The binder covers a mostly helical surface of a fungal ubiquinone biosynthesis protein, where leucine, valine and aromatic side chains lie among small glycine, alanine and serine residues, with a charged patch alongside. The binder is a 75-residue minibinder.

Target sequence: MNQRQIHQISVLRLSNSSVDHRSKLRSYKTLTLPKSTSTSIMTTSSTDINNSSPPPQPFNMSTRLLLRRPLRLTPQFRPYHSPTDPPNEHYTRQESAILTSALRHVPSEGFSSAALRSGLREQGYTDAASALFPAGVFELVRFHLRRERGELYSRVTFPESAGALSEKEVGARVRSLLLARLRGNVDAGVVHRWSEALGWMSLAGSVPGSLKELGLLADEILFLAGDVTVDGGWYTKRAGLSTVYAAAEVFQSQDQSTDFRDTEQFLDRRLEETRTLGGAASNFGEWASFQGISAVNLARSWGMRI

Starting binder: DEVDEVVDEIFEAIKEGNPGEGFKLLLKFIPKYVDDSPEGKEKIYKLLERLIKEAIEINNESLASLFIFFKIAFV

Computed backbone of the complex, before any changes:
Amino acid sequence: MNQRQIHQISVLRLSNSSVDHRSKLRSYKTLTLPKSTSTSIMTTSSTDINNSSPPPQPFNMSTRLLLRRPLRLTPQFRPYHSPTDPPNEHYTRQESAILTSALRHVPSEGFSSAALRSGLREQGYTDAASALFPAGVFELVRFHLRRERGELYSRVTFPESAGALSEKEVGARVRSLLLARLRGNVDAGVVHRWSEALGWMSLAGSVPGSLKELGLLADEILFLAGDVTVDGGWYTKRAGLSTVYAAAEVFQSQDQSTDFRDTEQFLDRRLEETRTLGGAASNFGEWASFQGISAVNLARSWGMRI
Amino acid sequence: DEVDEVVDEIFEAIKEGNPGEGFKLLLKFIPKYVDDSPEGKEKIYKLLERLIKEAIEINNESLASLFIFFKIAFV
């Protein structure tokens, strides 16, 4: 089982018992069951848009070798989640217990060293054990992001479809998943502290990890929604979804409306802009193809894969 | 003007070794103007262009990339 099981522990604090939805995650791997062989998805039938970016240019060569098997089985599993990904993103059981305890202190103490120390002490450690977390408070922020991503599947249930979903149906599922993810911040009591989290995510050493977590969230949402895009539109949808969610999350942090209704309306406006203009794809294309010194410098800075 | 003052405060905080404080200022400013009005978008656009320029001038590529991402997300 993968990192998502660790996230279940985080939500329940002491219990890996939420593993029942992990068996869905095992089925997620085994969703690649024999159906992959004959689905029109393997023929890229949903990819008549050849003028989009090339199919997920695999950021590693082994993805191309795996494409024949995974594409036949699981168009929803794609290279960014391939079996070749290193498992070094897991928090140990010990680390997860500490960070879970620390998150309970965030509503009152903020995303801060104080909250992290409170979590350490609650788990029976001295402050010296902060060495387990070399990125400091950013580890706490990242743990929250990973936990909420890992639990997203349990927040929304969609009926099984006998056939391919329409783009409208996928879009409606994406909307539900975005709202569910935003609800995760509310349920964790961290919305009013979110500017602190964004501050930690924006530090130079933390920026690549922050962008990676956002991209992984977009991947998970598209997967859970049943998006089967396997061509260059995949990068475009990821980029657009990441932009919409990040904007909605920032808006949520300042939203004082009842039950965050203004955030929901904001999200709907951003989603409509993406659909009407194709604009999220275009805006990300502009960013990715940004010319000049700053674009060159950004590409060098991101020589790390995003 | 208001944009120039906020940019100066943000980079003063960054130069003093408090980048988190600079980002708190940024995150309070952007939502105030994200009402999709032409005037609000213009303010956000000017702010982010100034921030990108300043980040490039101090040769901070990570900061510049974040400000570009915010520009894409909010403009």
């Amino acid at each position: 089982m993968n990192q998502r099981q660790i996230h279940q522990i985080s939500v329940l604090r002491l219990s890996n018992s939420s593993v029942d939805h992990r068996s869905k995650l095992r089925s997620y791997k085994t969703l690649t069951l024999p159906k992959s062989t004959s689905t029109s998805i393997m023929t890229t039938s949903s990819t008549d848009i050849n003028n989009s970016s090339p199919p997920p240019q695999p950021f590693n060569m082994s993805t191309r070798l795996l494409l024949r098997r995974p594409l036949r089985l699981t168009p929803q599993f794609r290279p960014y989640h391939s079996p070749t990904d290193p498992p070094n993103e897991h928090y140990t059981r010990q680390e997860s217990a500490i960070l879970t305890s620390a998150l309970r202190h965030v509503p009152s103490e903020g995303f801060s060293s104080a909250a992290l120390r409170s979590g350490l002490r609650e788990q029976g450690y001295t402050d010296a054990a902060s060495a387990l977390f070399p990125a400091g408070v950013f580890e706490l922020v990242r743990f929250h992001l990973r936990r909420e991503r890992g639990e997203l599947y349990s927040r929304v249930t969609f009926p099984e479809s006998a056939g391919a979903l329409s783009e409208k149906e996928v879009g409606a599922r994406v909307r539900s998943l975005l709202l569910a993810r935003l609800r995760g911040n509310v349920d964790a009591g961290v919305v009013h502290r979110w500017s602190e989290a964004l501050g930690w995510m924006s530090l130079a050493g933390s920026v690549p990890g922050s962008l990676k977590e956002l991209g992984l969230l977009a991947d998970e949402i598209l997967f859970l929604a049943g998006d089967v895009t396997v061509d260059g539109g995949w990068y475009t949808k990821r980029a657009g979804l990441s932009t919409v969610y990040a904007a909605a999350e920032v808006f949520q942090s300042q939203d004082q409306s009842t039950d965050f209704r203004d955030t929901e309306q904001f999200l709907d406006r951003r989603l409509e802009e993406t659909r009407t203009l194709g604009g999220a794809a275009s805006n990300f294309g502009e960013w990715a193809s940004f010319q000049g010194i700053s674009a060159v410098n950004l590409a060098r800075s991101w020589g790390m894969r995003i | 003007d208001e944009v120039d003052e906020v940019v100066d405060e943000i980079f003063e905080a960054i130069k003093e070794g408090n980048p988190g404080e600079g980002f708190k200022l940024l995150l309070k400013f952007i939502p105030k103007y994200v009402d999709d009005s032409p005037e609000g978008k213009e303010k956000i656009y000017k702010l982010l262009e100034r921030l990108i320029k300043e980040a490039i001038e101090i040769n901070n590529e990570s900061l510049a990339s974040l400000f570009i991402f915010f520009k894409i997300a909010f403009v």

All structures and effects on binding described here are computed, not measured.

At the start, binder helix 2 lies against target S195, L198, G199 and S202 and reaches V250 and Q254. Binder helix 4 covers a largely nonpolar area that includes target V207, L214, A246, A247 and W287, while a binder loop approaches target F266 and R269. Each trial is compared with the parent sequence, the best design up to that point.

## Trial 1: F69L and F70L

If F69L and F70L are introduced, the predicted verdict for binding is impairment. Both sit on binder helix 4, where F69 rests against target L214, T243, A246 and F284, and F70 only grazes target V250. With leucine at both, the binder cannot be placed reliably. Leucine is still hydrophobic but is smaller and lacks a flat ring, so lost packing is plausible, although this trial cannot separate the substitutions.

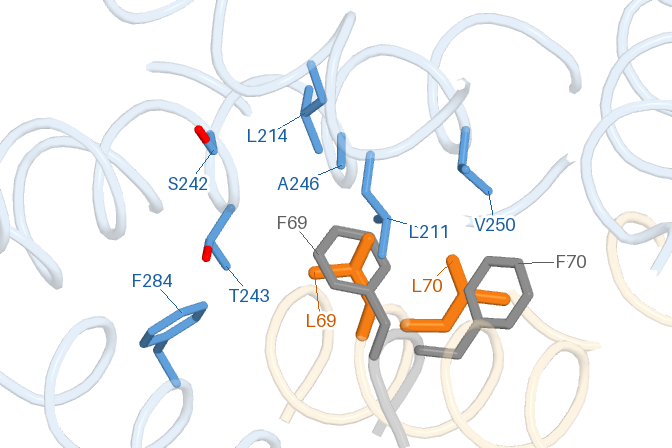
F69L and F70L near target L214, T243, A246, V250 and F284, with old side chains gray, new ones orange and target residues blue. These views use one predicted model apiece and draw its polar contacts as dashes; the text goes by what most predictions agree on, which may be fewer bonds.

## Trial 2: E61F

The E61F mutant looks like a step backward in the prediction. Binder E61, on helix 4, makes only glancing contact with target L298, and the variant has no dependable placement. Trading a charge for a ring at the interface margin may leave hydrophobic surface exposed, but the contacts do not establish a cause.

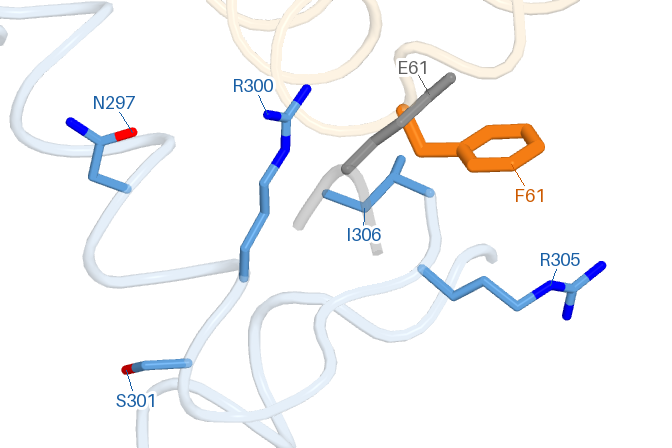
E61F with target N297, R300, S301, R305 and I306.

## Trial 3: E54R and L66M

Note on E54R with L66M: predicted binding goes up sharply. Binder position 54, on helix 3, has no lasting target contact as either glutamate or arginine. On helix 4, L66 lies against target S202, and M66 keeps that contact while also reaching target V207. Binder S62 gains a hydrogen bond to the backbone of target S202.

Methionine is longer and more flexible than leucine and may follow this surface more closely. That makes it the likelier contributor, but the charge reversal at 54 could act indirectly, and neither is tested alone. Both substitutions enter the parent sequence.

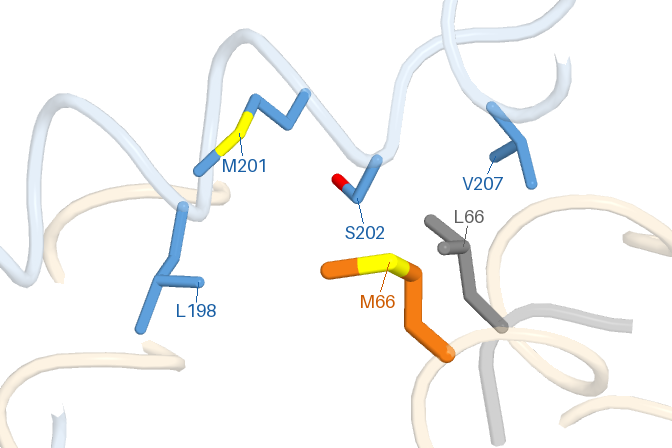
L66M with target L198, M201, S202 and V207.

## Trial 4: P19M and I68F

For P19M with I68F, the direction of computed binding is steeply downward. Binder P19, on helix 2, sits against target G199, while I68, on helix 4, meets target W287 and F290. The variant's position on the target is uncertain. Both substitutions add bulk at existing contacts, so either could cause crowding, and removing proline also loosens a backbone restraint.

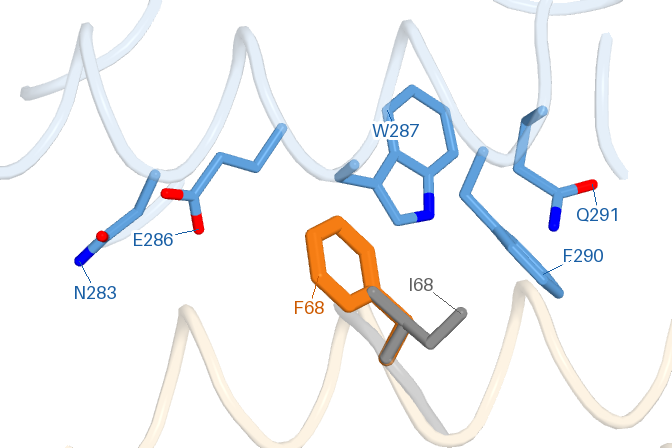
I68F, laid onto the parent's pose, with target N283, E286, W287, F290 and Q291.

## Trial 5: F23H

The F23H variant is predicted to bind the target far worse. Binder F23, on helix 2, spreads across target S195, L198, G199 and S202, and with histidine no trustworthy arrangement emerges. Glycine and serine leave room for a broad nonpolar ring to lie close to a helix. Histidine's smaller, polar ring probably covers this patch less well and costs more to remove from water.

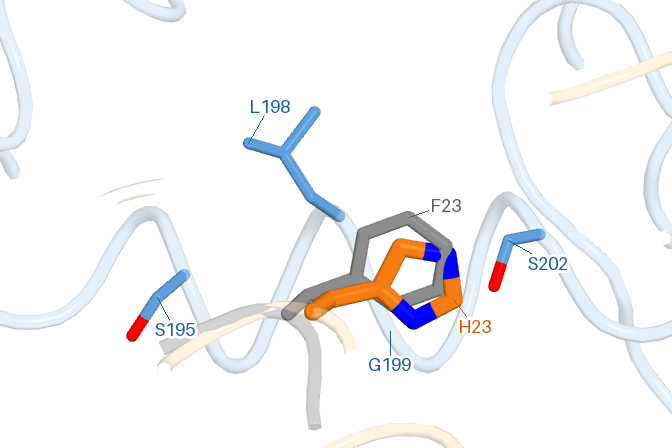
F23H with target S195, L198, G199 and S202.

## Trial 6: S65A

If S65A is introduced, the expected result is weaker binding. Binder S65, on helix 4, brushes target V207, W287 and Q291. Alanine retains only the light touch on V207, and the binder shifts. The serine hydroxyl may be useful near the polar target Q291, although the parent shows no hydrogen bond there.

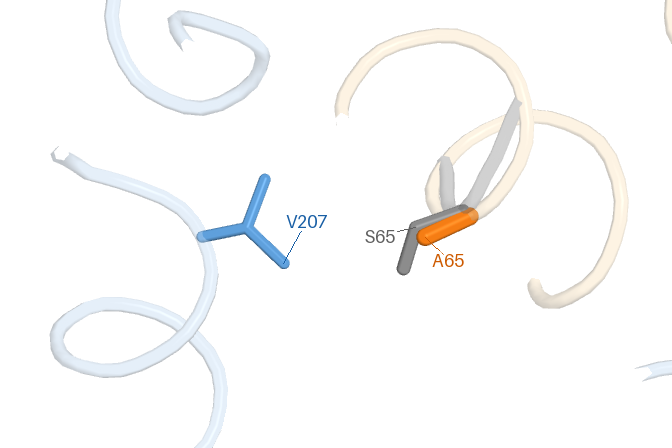
S65A beside target V207, with the old binder laid onto the new pose.

## Trial 7: F69Y

In the model, the F69Y mutant looks like a large step backward. In this parent, binder F69 nestles against target L211, L214 and A246, whereas the tyrosine variant cannot be positioned with confidence. Tyrosine adds only a hydroxyl, which suggests that this nonpolar site lacks either the room or a hydrogen-bond partner for it.

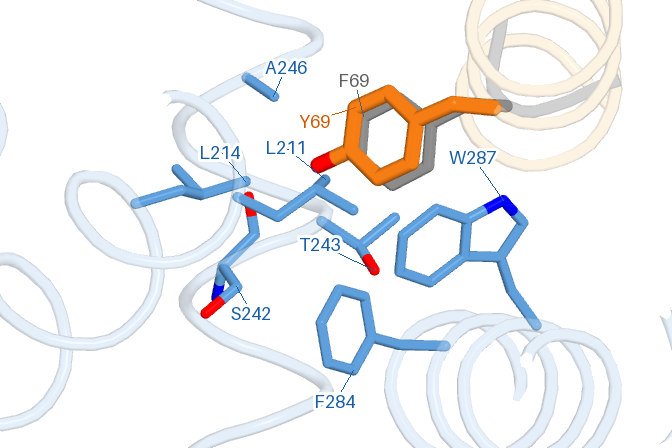
F69Y with target L211, L214, S242, T243, A246, F284 and W287.

## Trial 8: L63F

Note on L63F: modelled binding goes down heavily. Binder L63, on helix 4, only skims target S202, yet phenylalanine there leaves the complex poorly defined. So light a contact does not explain so large a loss. The rigid ring might crowd the target or disturb the binder's own packing.

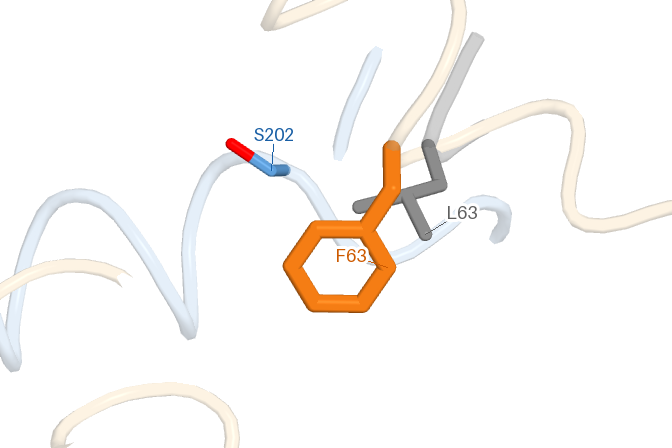
L63F beside target S202.

## Trial 9: G20N and F70L

With G20N and F70L together, predicted binding heads sharply downward. Binder G20, on helix 2, lightly touches target S195, E196 and G199, and F70 now leans on target L198 and V250. No reliable placement is found for the variant. Glycine allows a close approach between helices that asparagine could obstruct, while leucine reduces the bulk at 70. This trial alone cannot apportion the loss.

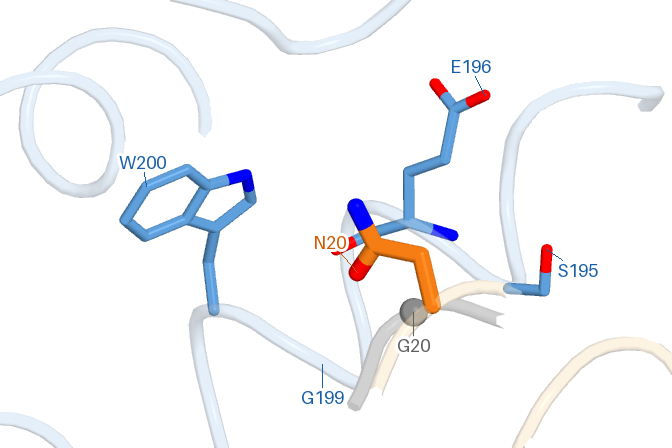
G20N with target S195, E196, G199 and W200.

## Trial 10: P31V

The P31V variant is predicted to bind the target better. Binder P31, on helix 2, contacts target Q254, and valine keeps that contact and adds target F251. Elsewhere, the backbone of binder G20 gains a hydrogen bond to target S195, while binder I72 loses contact with target W287. Valine offers a compact hydrophobic surface and restores the backbone NH that proline lacks, so better packing and a more regular helix may both contribute. P31V is carried forward.

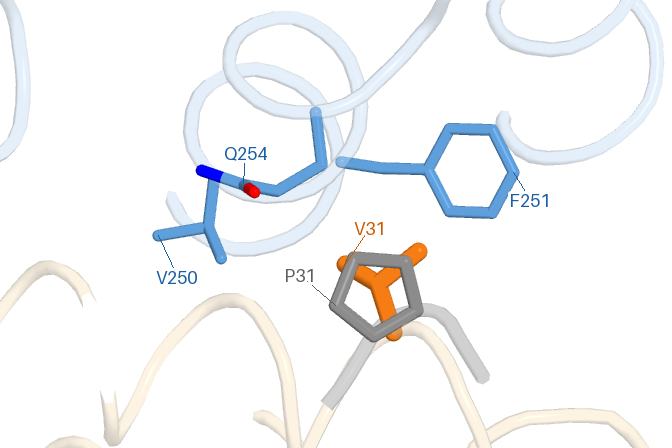
P31V with target V250, F251 and Q254.

## Trial 11: V31L

If V31L is introduced, the computed verdict for binding is severe impairment. Binder V31 fits against target F251 and Q254, but with leucine the binder has no convincing position. Hydrophobic character alone is apparently insufficient here. Proline and valine are both compact, and leucine's extra reach may push the surfaces apart.

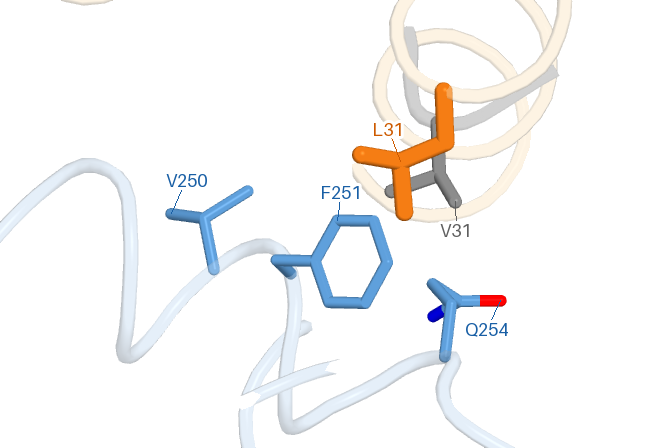
V31L with target V250, F251 and Q254.

## Trial 12: L63R

The L63R mutant looks like a setback for predicted binding. Arginine replaces binder L63's faint contact with target S202 with a hydrogen bond, and the binder moves, bringing its N18 against target W200. However, binder G20 loses its hydrogen bond to target S195, F23 leaves target S202, and F70 leaves target V250. The new bond appears to cost more across the interface than it gains locally. As with phenylalanine, a larger residue at 63 seems hard to accommodate.

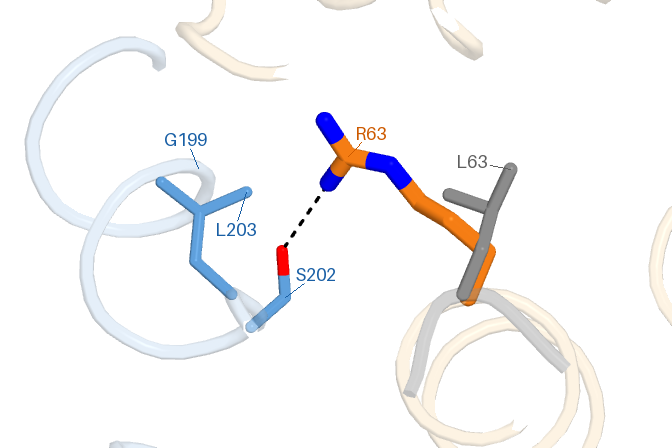
L63R with target G199, S202 and L203, the old binder laid onto the new pose.

## Trial 13: F70L

Note on F70L alone: predicted binding stays about level. Binder F70 presses on target L198 and V250, whereas leucine only grazes V250. The binder shifts and seems to compensate, as S65 forms a hydrogen bond to target Q291, I68 meets target W287, and F69 meets target F284. The parent sequence keeps F70.

This result points to F69L in trial 1 and G20N in trial 9 as the likelier causes of those losses, although the parent sequences differ.

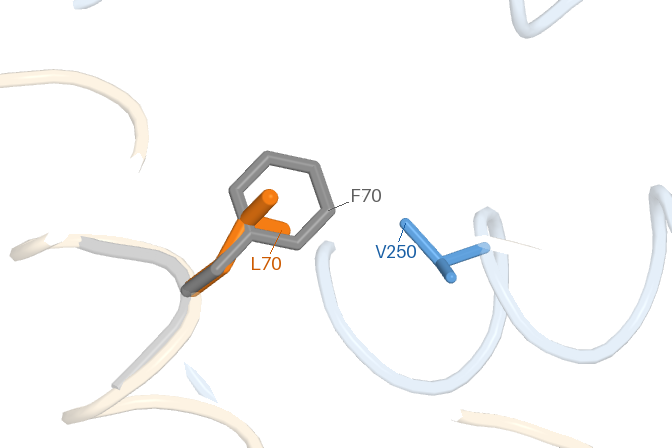
F70L beside target V250, with the old binder laid onto the new pose.

## Trial 14: L27I

For L27I, the direction of computed binding is upward. Binder L27, on helix 2, contacts target S195, L198, V250 and Q254, and isoleucine keeps only V250 and Q254. As the binder resettles, K28 meets target Q254, V31 gives up that contact, and I72 regains target W287. Isoleucine is the same size as leucine but branches nearer the backbone, so the benefit may come from how its shape seats the whole binder. L27I is kept.

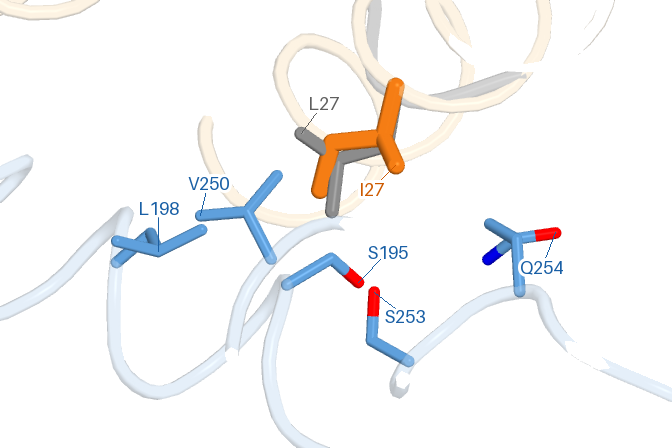
L27I with target S195, L198, V250, S253 and Q254, the old binder laid onto the new pose.

## The resulting design

The best design overall comes from trial 14 and carries L27I, P31V, E54R and L66M. It is predicted to bind far better than the starting binder, and its interface is modelled with confidence.

Final binder: DEVDEVVDEIFEAIKEGNPGEGFKLLIKFIVKYVDDSPEGKEKIYKLLERLIKRAIEINNESLASMFIFFKIAFV

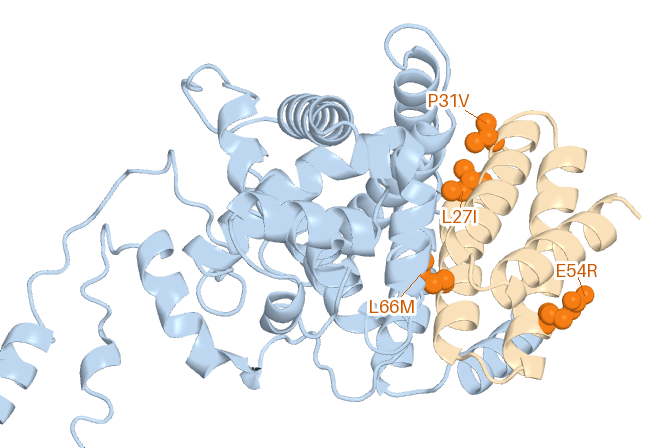
The whole final complex, with the target pale blue, the binder pale orange and the side chains that differ from the start as orange spheres.

## What this target wants

On binder helix 2, the predictions favor a close, largely nonpolar fit. That means phenylalanine at 23 over target L198 and G199, isoleucine at 27 against target V250 and Q254, and compact valine at 31 against target F251. Glycine at 20, whose backbone bonds to target S195, is probably worth keeping.

On binder helix 4, they favor phenylalanine at 69 against target L214 and A246, serine at 65 and leucine at 63. Flexible methionine at 66, against target L198, M201 and S202, is favored too, though tested only with E54R. Position 70 accepts phenylalanine or leucine.

Other modelled contacts are never tested individually. Binder I68 and I72 meet target W287, binder V34 and F74 meet target F266, and binder D35 forms salt bridges with target R269 and R270.

The predictions disfavor polar rings at binder positions 23 and 69, larger side chains at 31 and 63, and phenylalanine at 61. Paired substitutions also warn against added bulk at 19, 20 or 68. On this surface, a substitution is best judged by the fit of the whole binder, since a new hydrogen bond can accompany weaker predicted binding, and a side chain that touches less can improve it.